The target is the flagellar basal-body rod protein FlgC from Xanthomonadales.

Target sequence: MAIDSILDTVRAGMSQERLRLEAASRNIANANTALPVGVEAQRWQMTVGKDFSAQLQAVPTPTREVSDPGHPLADTEGFVRYARVDMVQEMTTLMTASRGYEANVRSFNLLRGMTLRALDIGAK

Starting minibinder sequence: MKLTKEQRMILELQHANYERQLAANGELMIEEAREARKEIVKLLREAIDSPDPREAVEKLIEILEKHNGAQSVIDFFKSIL

Predicted complex (target, then binder):
């Protein structure tokens, strides 16, 4: 019971970091995908809602425009639209979320060590 | 009422876990969730440091129930009372 409470809190932290990694990966993968005319640019982010659950959410993001009149998705003025992705920020998120995930794994291993010590005491 | 050594250790671990989540991802929490987490961190410290943790623990249960917190965490706090 008491151990389960810590395991659940650790699992929540791991979920947050895993979803941060997923959001950053999606944004990086989509950074050079041209947007059809009239389509709103979106980026992914992890959010924690009021029920403390972590989830991926698509949110509006600015666009960048590139002059490419021959592109199939160019508008009437010859511009192709892309989601504006801050690549430095997204790659920073990959690194910090990976480190945050490892911190949760270390907390889990500490709990496992505590559980093993409690079992050793009880077994003896 | 007093905390057992085991209960105190579990409260310290929960304090560290919630504080780490808030420090790492507080900006990604909606305001309501962030404020609830800040209050949880505060109440955990109060329960740990107080000669009588009853009021702080009761408030922890209320916040977690309001936000559909993990039942195992709620059950642990109830077991202290």
């Amino acid at each position: 019971m008491a151990i389960d409470s810590i395991l659940d809190t650790v699992r929540a932290g791991m979920s947050q970091e895993r979803l941060r990694l997923e959001a950053a990966s999606r944004n990086i993968a989509n950074a050079n995908t041209a947007l059809p005319v009239g389509v709103e640019a979106q980026r992914w982010q992890m959010t924690v809602g009021k029920d403390f659950s972590a989830q991926l959410q698509a949110v509006p993001t600015p666009t960048r425009e590139v002059s490419d009149p021959g592109h199939p998705l160019a508008d009437t003025e010859g511009f192709v639209r892309y989601a504006r992705v801050d690549m430095v920020q997204e790659m920073t998120t990959l690194m910090t979320a990976s480190r945050g995930y490892e911190a949760n794994v270390r907390s889990f291993n500490l709990l496992r060590g505590m559980t093993l010590r409690a079992l050793d005491i009880g077994a003896k | 009422m007093k905390l057992t050594k085991e209960q105190r250790m579990i409260l310290e671990l929960q304090h560290a876990n919630y504080e780490r989540q808030l420090a790492a991802n507080g900006e990604l929490m909606i305001e309501e969730a962030r404020e609830a987490r800040k209050e949880i961190v505060k109440l955990l410290r109060e329960a740990i440091d107080s000669p009588d943790p009853r009021e702080a623990v009761e408030k922890l249960i209320e916040i977690l129930e309001k936000h559909n917190g993990a039942q195992s965490v709620i059950d642990f706090f109830k077991s202290i009372l």

All structures and outcomes here come from computational predictions of the interface, not from measurements.

## Design 1: R37→Q

Binder R37, in helix 2, packs against target F52. With glutamine here, predicted binding is greatly improved.

Q37 still rests on target F52, while binder R20 loses its hydrogen bond to target N104 and binder A33 leaves target V48. A shorter, neutral side chain may suit the aromatic patch, but the contacts do not explain so large a gain. This design becomes the parent sequence.

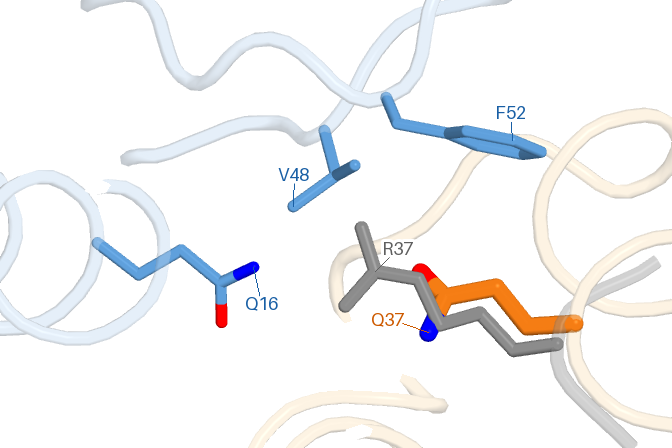
R37→Q with target Q16, V48 and F52, showing the old side chain in gray, the new one in orange and target residues in blue. Only one of the repeated predictions is pictured each time, with dashes for its possible hydrogen bonds; the text counts only contacts that most of the models share.

## Design 2: L28→F + F76→L

In helix 1, binder L28 lies against target R20 and M46 and shares a backbone hydrogen bond with V48. Binder F76, in helix 4, touches target A2. The pair is predicted to be tolerated, with no clear gain, so the parent sequence stays.

F28 keeps the backbone bond and target M46 but loses R20. L76 touches target A2 and S5, and binder L13 loses target I6. Both positions appear to accept another large hydrophobic residue.

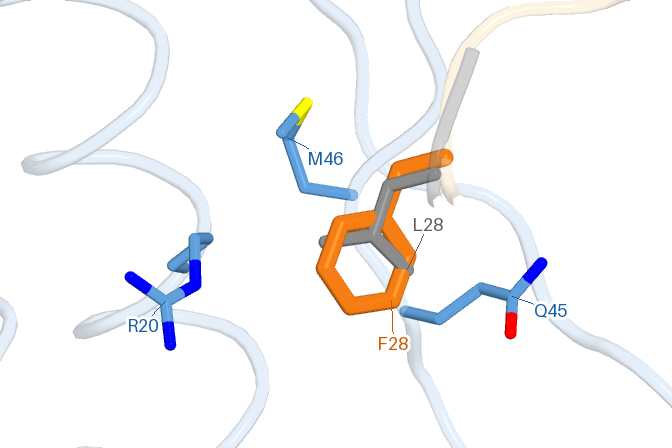
L28→F beside target R20, Q45 and M46.

## Design 3: N25→R + H67→F

Binder N25, in helix 1, hydrogen-bonds to target Q16 and E17 and touches M46. Binder H67, in helix 3, bonds to the target K50 backbone and rests on F52. These mutations are predicted to be severely damaging and are dropped.

No reliable bound arrangement emerges. Arginine may be too long for asparagine's hydrogen bonds, and a phenyl ring cannot replace histidine's. Either change could be responsible.

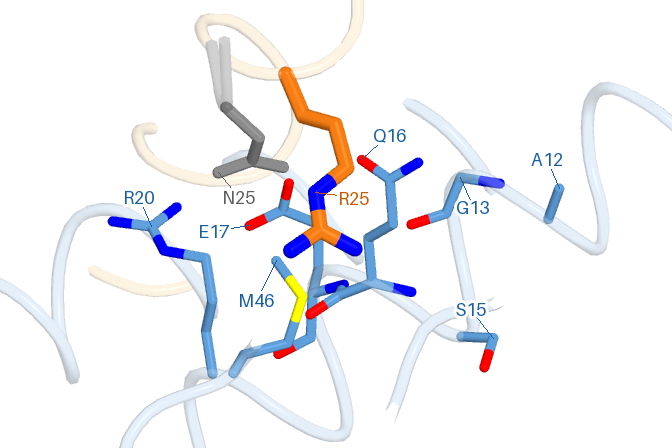
N25→R, overlaid on the parent's pose, with target residues including Q16, E17, R20 and M46.

## Design 4: M29→F

Binder M29 sits in the loop after helix 1, against target V48. Phenylalanine is predicted to destabilize the complex sharply, and the parent sequence is kept.

The binder cannot be placed with confidence, so there are no trustworthy contacts to explain why this exchange of hydrophobic residues fares badly in this sequence.

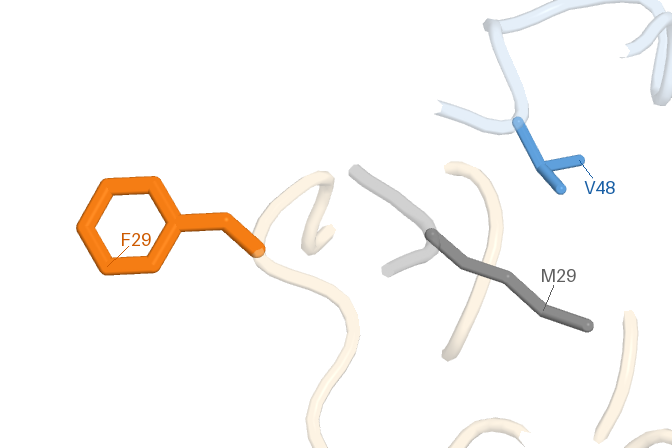
M29→F, laid onto the parent's pose, next to target V48.

## Design 5: E6→T + N17→R

Both positions lie in binder helix 1, where E6 grazes target A2 and N17 packs against target T9. Predicted binding is greatly reduced, and neither mutation is kept.

T6 only brushes target M114, while R17 reaches target T9 and V10. Binder Y18 loses target T9, and binder S72 no longer packs against target D4. The long arginine may disturb nearby packing, though its effect is not isolated.

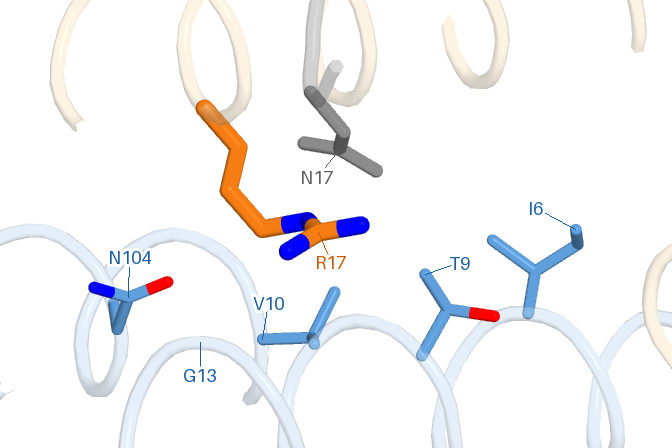
N17→R among target I6, T9, V10, G13 and N104.

## Design 6: Q21→M + E32→Q

Binder Q21, in helix 1, hydrogen-bonds to the target T9 backbone and touches G13. Binder E32, in helix 2, lies against target K50. Predicted binding is essentially unchanged, so the parent sequence stands.

M21 gives up the hydrogen bond and stretches across target A12, G13 and Q16, and this packing may offset the loss. Q32 still touches target K50, suggesting that a negative charge is not essential there.

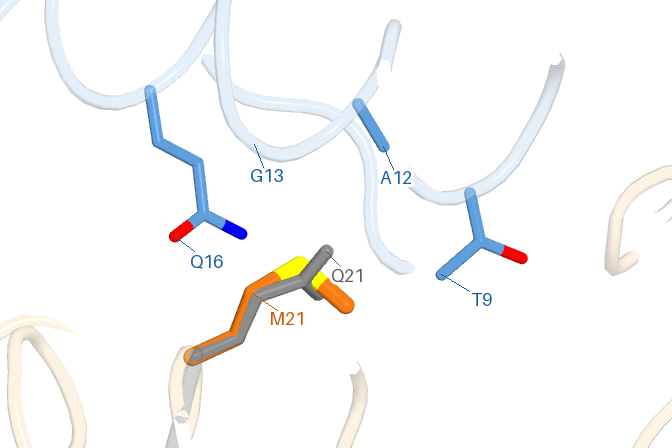
Q21→M with target T9, A12, G13 and Q16.

## Design 7: S72→E

In helix 4, binder S72 hydrogen-bonds to target D8 and the D4 backbone, and packs against D4 and S5. Glutamate is predicted to weaken binding and is not retained.

E72 touches target D4 and D8 but makes neither hydrogen bond, and its negative charge sits close to D4. Repulsion and lost bonds probably outweigh a new hydrogen bond between binder Q21 and target Q16.

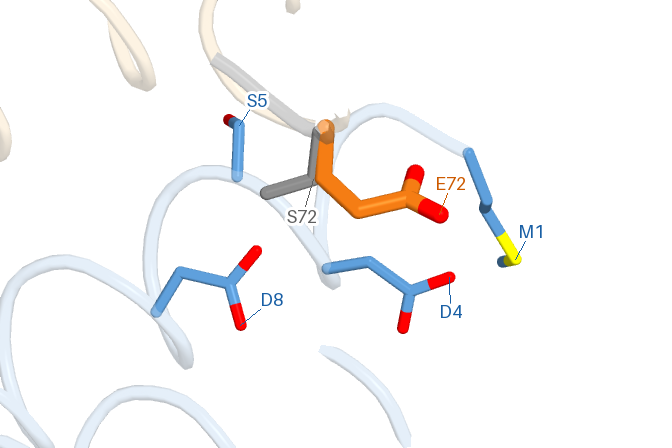
S72→E near target M1, D4, S5 and D8.

## Design 8: N17→S

Binder N17 rests on target T9 from helix 1. With serine in its place, predicted binding is reduced, and the parent sequence stays.

S17 only skims target T9 and V10. The shorter side chain probably leaves this spot underfilled, and a hydrogen bond gained between binder Q21 and target Q16 does not appear to compensate.

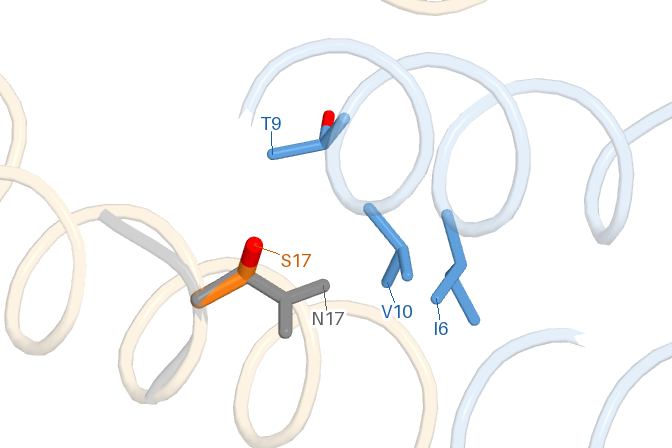
N17→S beside target I6, T9 and V10.

## Design 9: L13→I + M29→Q

Binder L13, in helix 1, contacts target I6, and the binder's loop residue M29 contacts target V48. The combination is predicted to be highly damaging and is discarded.

The model gives no dependable placement. Isoleucine branches near the backbone and favors helices less than leucine, while glutamine puts a polar group beside a valine. Either might contribute.

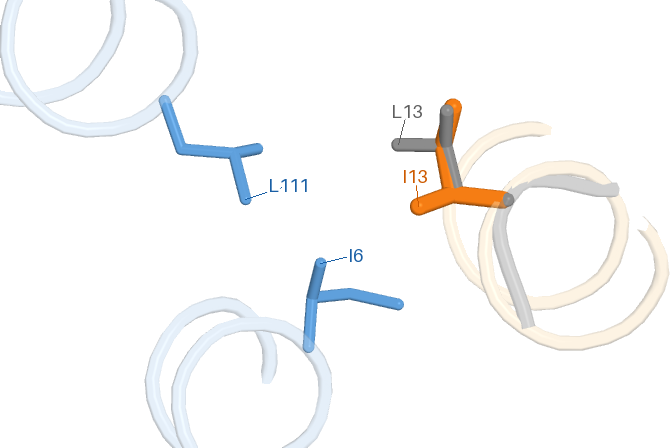
L13→I, superimposed on the parent's pose, with target I6 and L111.

## Design 10: A33→M + F76→V

Binder A33, in helix 2, touches target F52, and binder F76, in helix 4, touches target A2. These mutations leave predicted binding about the same and are not carried forward.

M33 extends along target G49, K50, D51 and F52, while binder A36 loses its F52 contact. V76 meets target A2 and S5. Flexible methionine seems to find room along the target loop, but the wider contact brings no net benefit in this pairing.

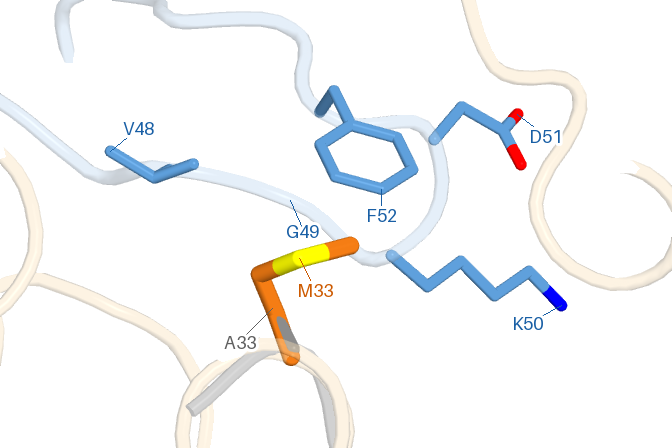
A33→M along target V48, G49, K50, D51 and F52.

## Design 11: Q21→L + I30→W

Binder Q21 bonds to the target T9 backbone and touches G13. In the binder's loop, I30 pairs its backbone with target V48 and lies against G49 and K50. The design is predicted to weaken binding greatly and is set aside.

Its bound position is uncertain. Losing the Q21 hydrogen bond is tolerated in design 6, so crowding by tryptophan or a poor fit of branched leucine seems a likelier cause.

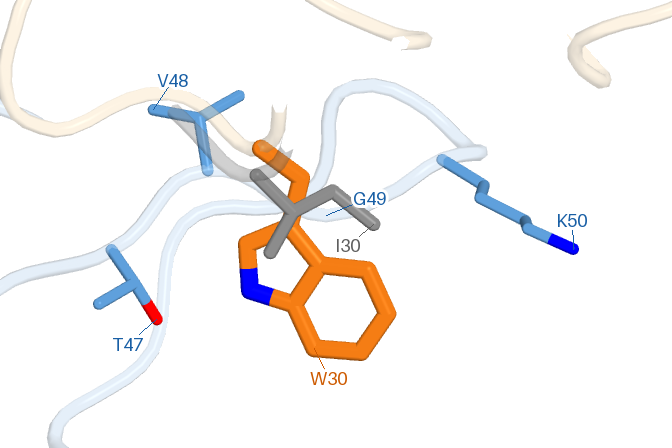
I30→W with target T47, V48, G49 and K50.

## Design 12: A33→S + A70→N

Binder A33 contacts target F52, while binder A70, in the loop before helix 4, scarcely reaches target D8. The mutations are predicted to be tolerated without improving on the parent sequence, which remains.

S33 keeps target F52 and adds a hydrogen bond to the G49 backbone. N70 packs against target D8. The cost of stripping water from these polar groups may cancel what the new contacts offer.

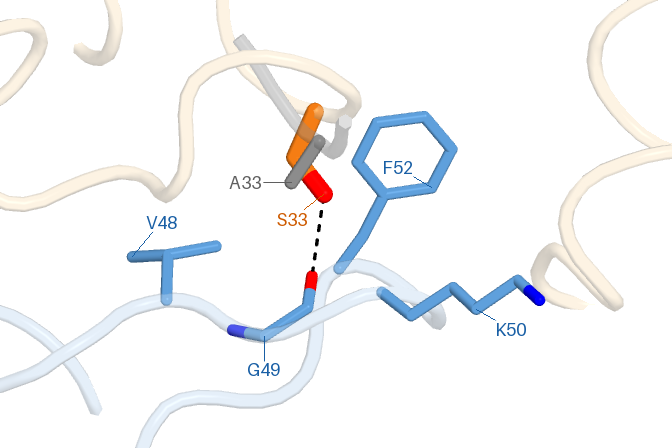
A33→S beside target V48, G49, K50 and F52.

## Design 13: N17→S + A70→P

Binder N17 packs against target T9, and binder A70 lightly touches target D8. Together the mutations are predicted to destabilize the complex, and both are dropped.

S17 grazes target T9 and V10, and P70 remains at the fringe of target D8. Binder Q14 loses its hydrogen bonds to target T9 and the S5 backbone. The outcome resembles that of N17→S alone, so serine may be enough to account for it.

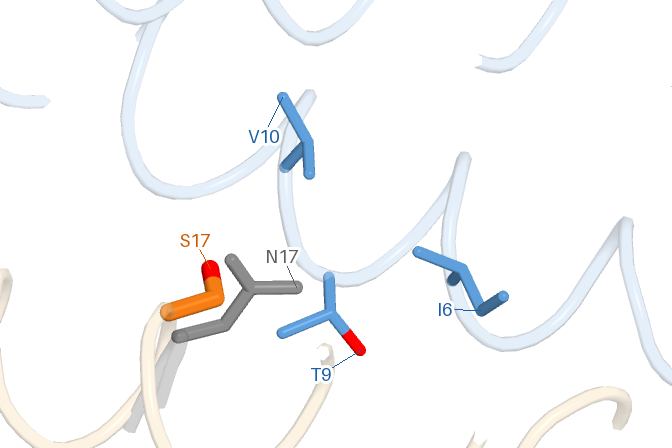
N17→S with target I6, T9 and V10.

## Design 14: A33→L

Binder A33 meets target F52 from helix 2 with only a methyl side chain. Leucine is predicted to be very damaging, so alanine stays.

No convincing complex is modelled. Size alone is an unlikely explanation, since methionine is tolerated in design 10. Branched leucine may be unable to fit beside the target loop as a small or flexible side chain can.

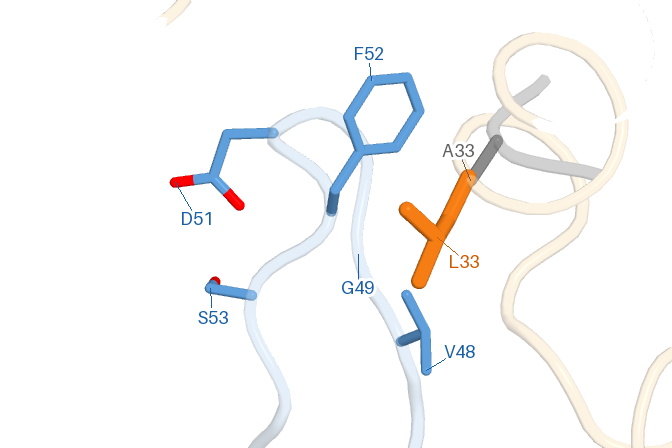
A33→L, overlaid on the parent's pose, with target V48, G49, D51, F52 and S53.

## Design 15: E6→D + A36→I

Binder E6 makes glancing contact with target A2, and binder A36, in helix 2, sits against target F52. Predicted binding is sharply reduced, and the parent sequence is retained.

D6 has no steady target contact, while I36 touches target K50 and F52. Binder E32 gains a salt bridge to target K50, and binder A33 shifts from target F52 to G49. Binder I30 loses target K50, and binder I10 loses target A2. Isoleucine may displace the target loop, or aspartate may unsettle helix 1; the salt bridge does not rescue the pair.

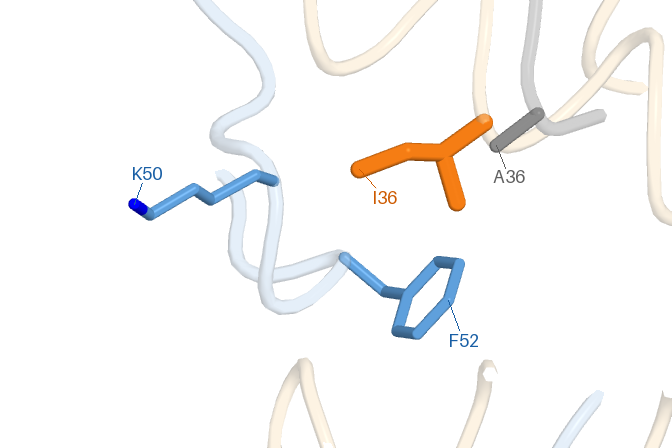
A36→I next to target K50 and F52.

## Design 16: Q21→N + A33→V

Binder Q21 reaches the target T9 backbone and G13, and binder A33 touches target F52. This pair is predicted to destabilize the complex severely and is not kept.

The binder finds no reliable placement. Branched valine may share leucine's difficulty at position 33, but asparagine could also be too short at position 21.

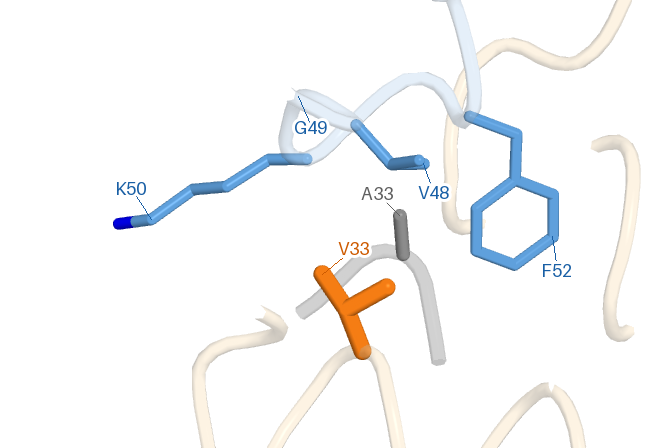
A33→V among target V48, G49, K50 and F52.

## Design 17: L28→A + L64→R

Binder L28 packs against target R20 and M46 and pairs with the V48 backbone. Binder L64, in helix 3, contacts target F52. The mutations are predicted to weaken binding drastically, leaving the parent sequence in place.

The modelled arrangement is too uncertain to read. Alanine removes most of a hydrophobic side chain, and arginine brings charge into the packing around target F52. Either could undermine the interface.

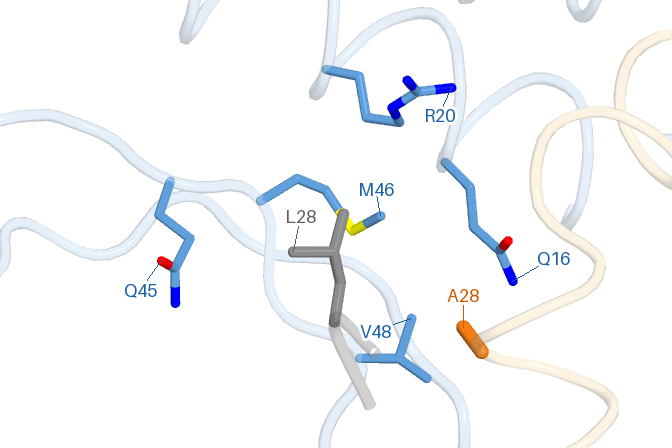
L28→A, laid onto the parent's pose, with target Q16, R20, Q45, M46 and V48.

## Design 18: I10→W + M29→F

Binder I10, in helix 1, lies against target A2 and I6, and binder M29 against target V48. The combination is predicted to be advantageous and becomes the parent sequence.

W10 covers target I3 as well as A2 and I6, while F29 keeps target V48. Binder Q21 gains packing and a hydrogen bond with target Q16, and binder F76 adds target S5. Since M29→F alone is very damaging in design 4, tryptophan likely makes the difference, perhaps by burying more hydrophobic surface. I10→W is not tested alone, and the contacts do not explain why F29 is now accommodated.

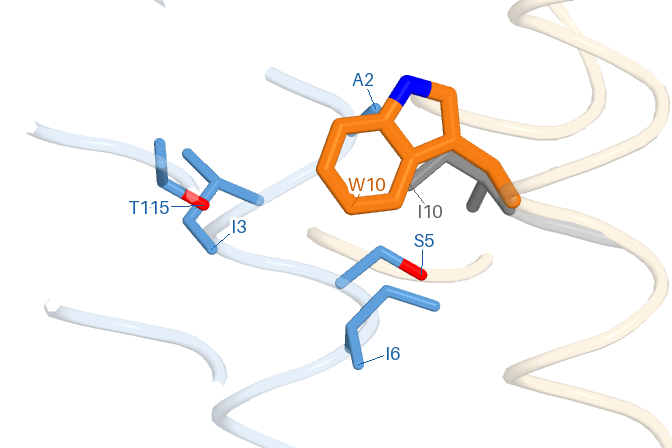
I10→W with target A2, I3, S5, I6 and T115.

## Design 19: Y18→F + L28→I

In helix 1, binder Y18 touches target T9, while binder L28 contacts target R20, M46 and the V48 backbone. Predicted binding is greatly reduced relative to the new parent sequence, and both mutations are dropped.

No bound arrangement is dependable, although both changes are chemically conservative. The missing tyrosine hydroxyl may matter, or isoleucine's branch may hinder the backbone pairing.

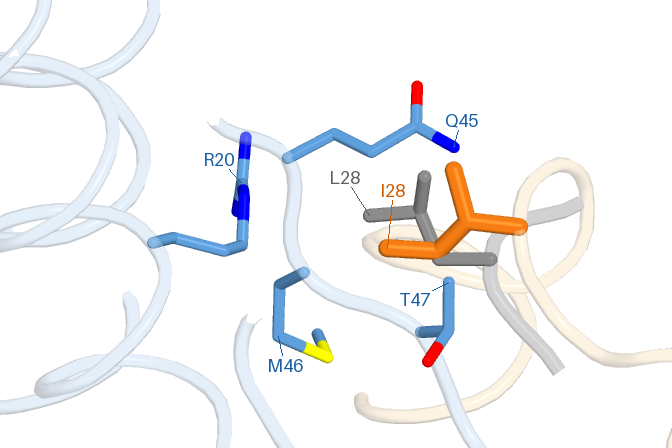
L28→I beside target R20, Q45, M46 and T47.

## What the predictions favor

Design 18 is the best overall. It carries I10→W + M29→F + R37→Q, and its predicted binding is greatly improved over the start, with a confidently modelled interface.

Final sequence: MKLTKEQRMWLELQHANYERQLAANGELFIEEAREAQKEIVKLLREAIDSPDPREAVEKLIEILEKHNGAQSVIDFFKSIL

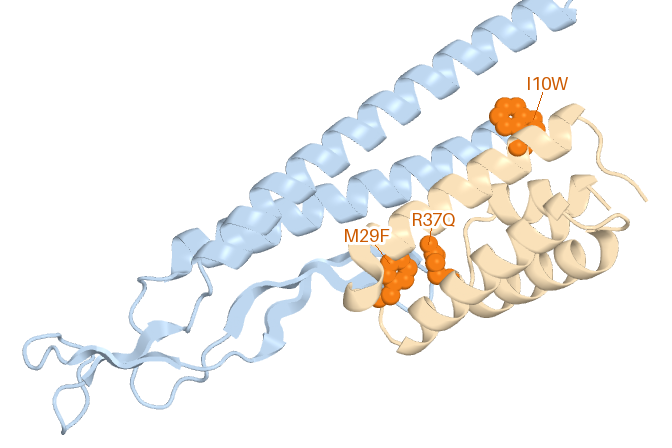
The whole final complex, with the target in pale blue, the binder in pale orange and the side chains that differ from the start as orange spheres.

Along the target's N-terminal helical stretch, the predictions favor hydrophobic packing followed by polar contacts. Binder W10 covers target A2, I3 and I6, with binder L13 also on I6. Binder Q14, N17, Y18 and Q21 gather around target T9, and binder N25 hydrogen-bonds to target Q16, E17 and R20. Asparagine is favored over serine at binder position 17, while position 21 appears to suit a long, unbranched side chain. Facing target D4 and D8, position 72 favors a small hydrogen-bond donor over a negative charge.

At the target's M46–F52 strand and loop, binder L28 and I30 pair with the target V48 backbone, and binder position 28 accepts leucine or phenylalanine. Phenylalanine at 29 is favored only alongside W10. Binder A36, I40 and H67 surround target F52, and nearby, glutamine in place of arginine at binder position 37 gives the largest predicted gain. Position 33 suits small or flexible residues, and the predictions argue against branched ones there. Designs with added bulk at 25, 30 or 36, or a charge at 64, also have much weaker predicted binding, though each carries a second mutation that may be responsible.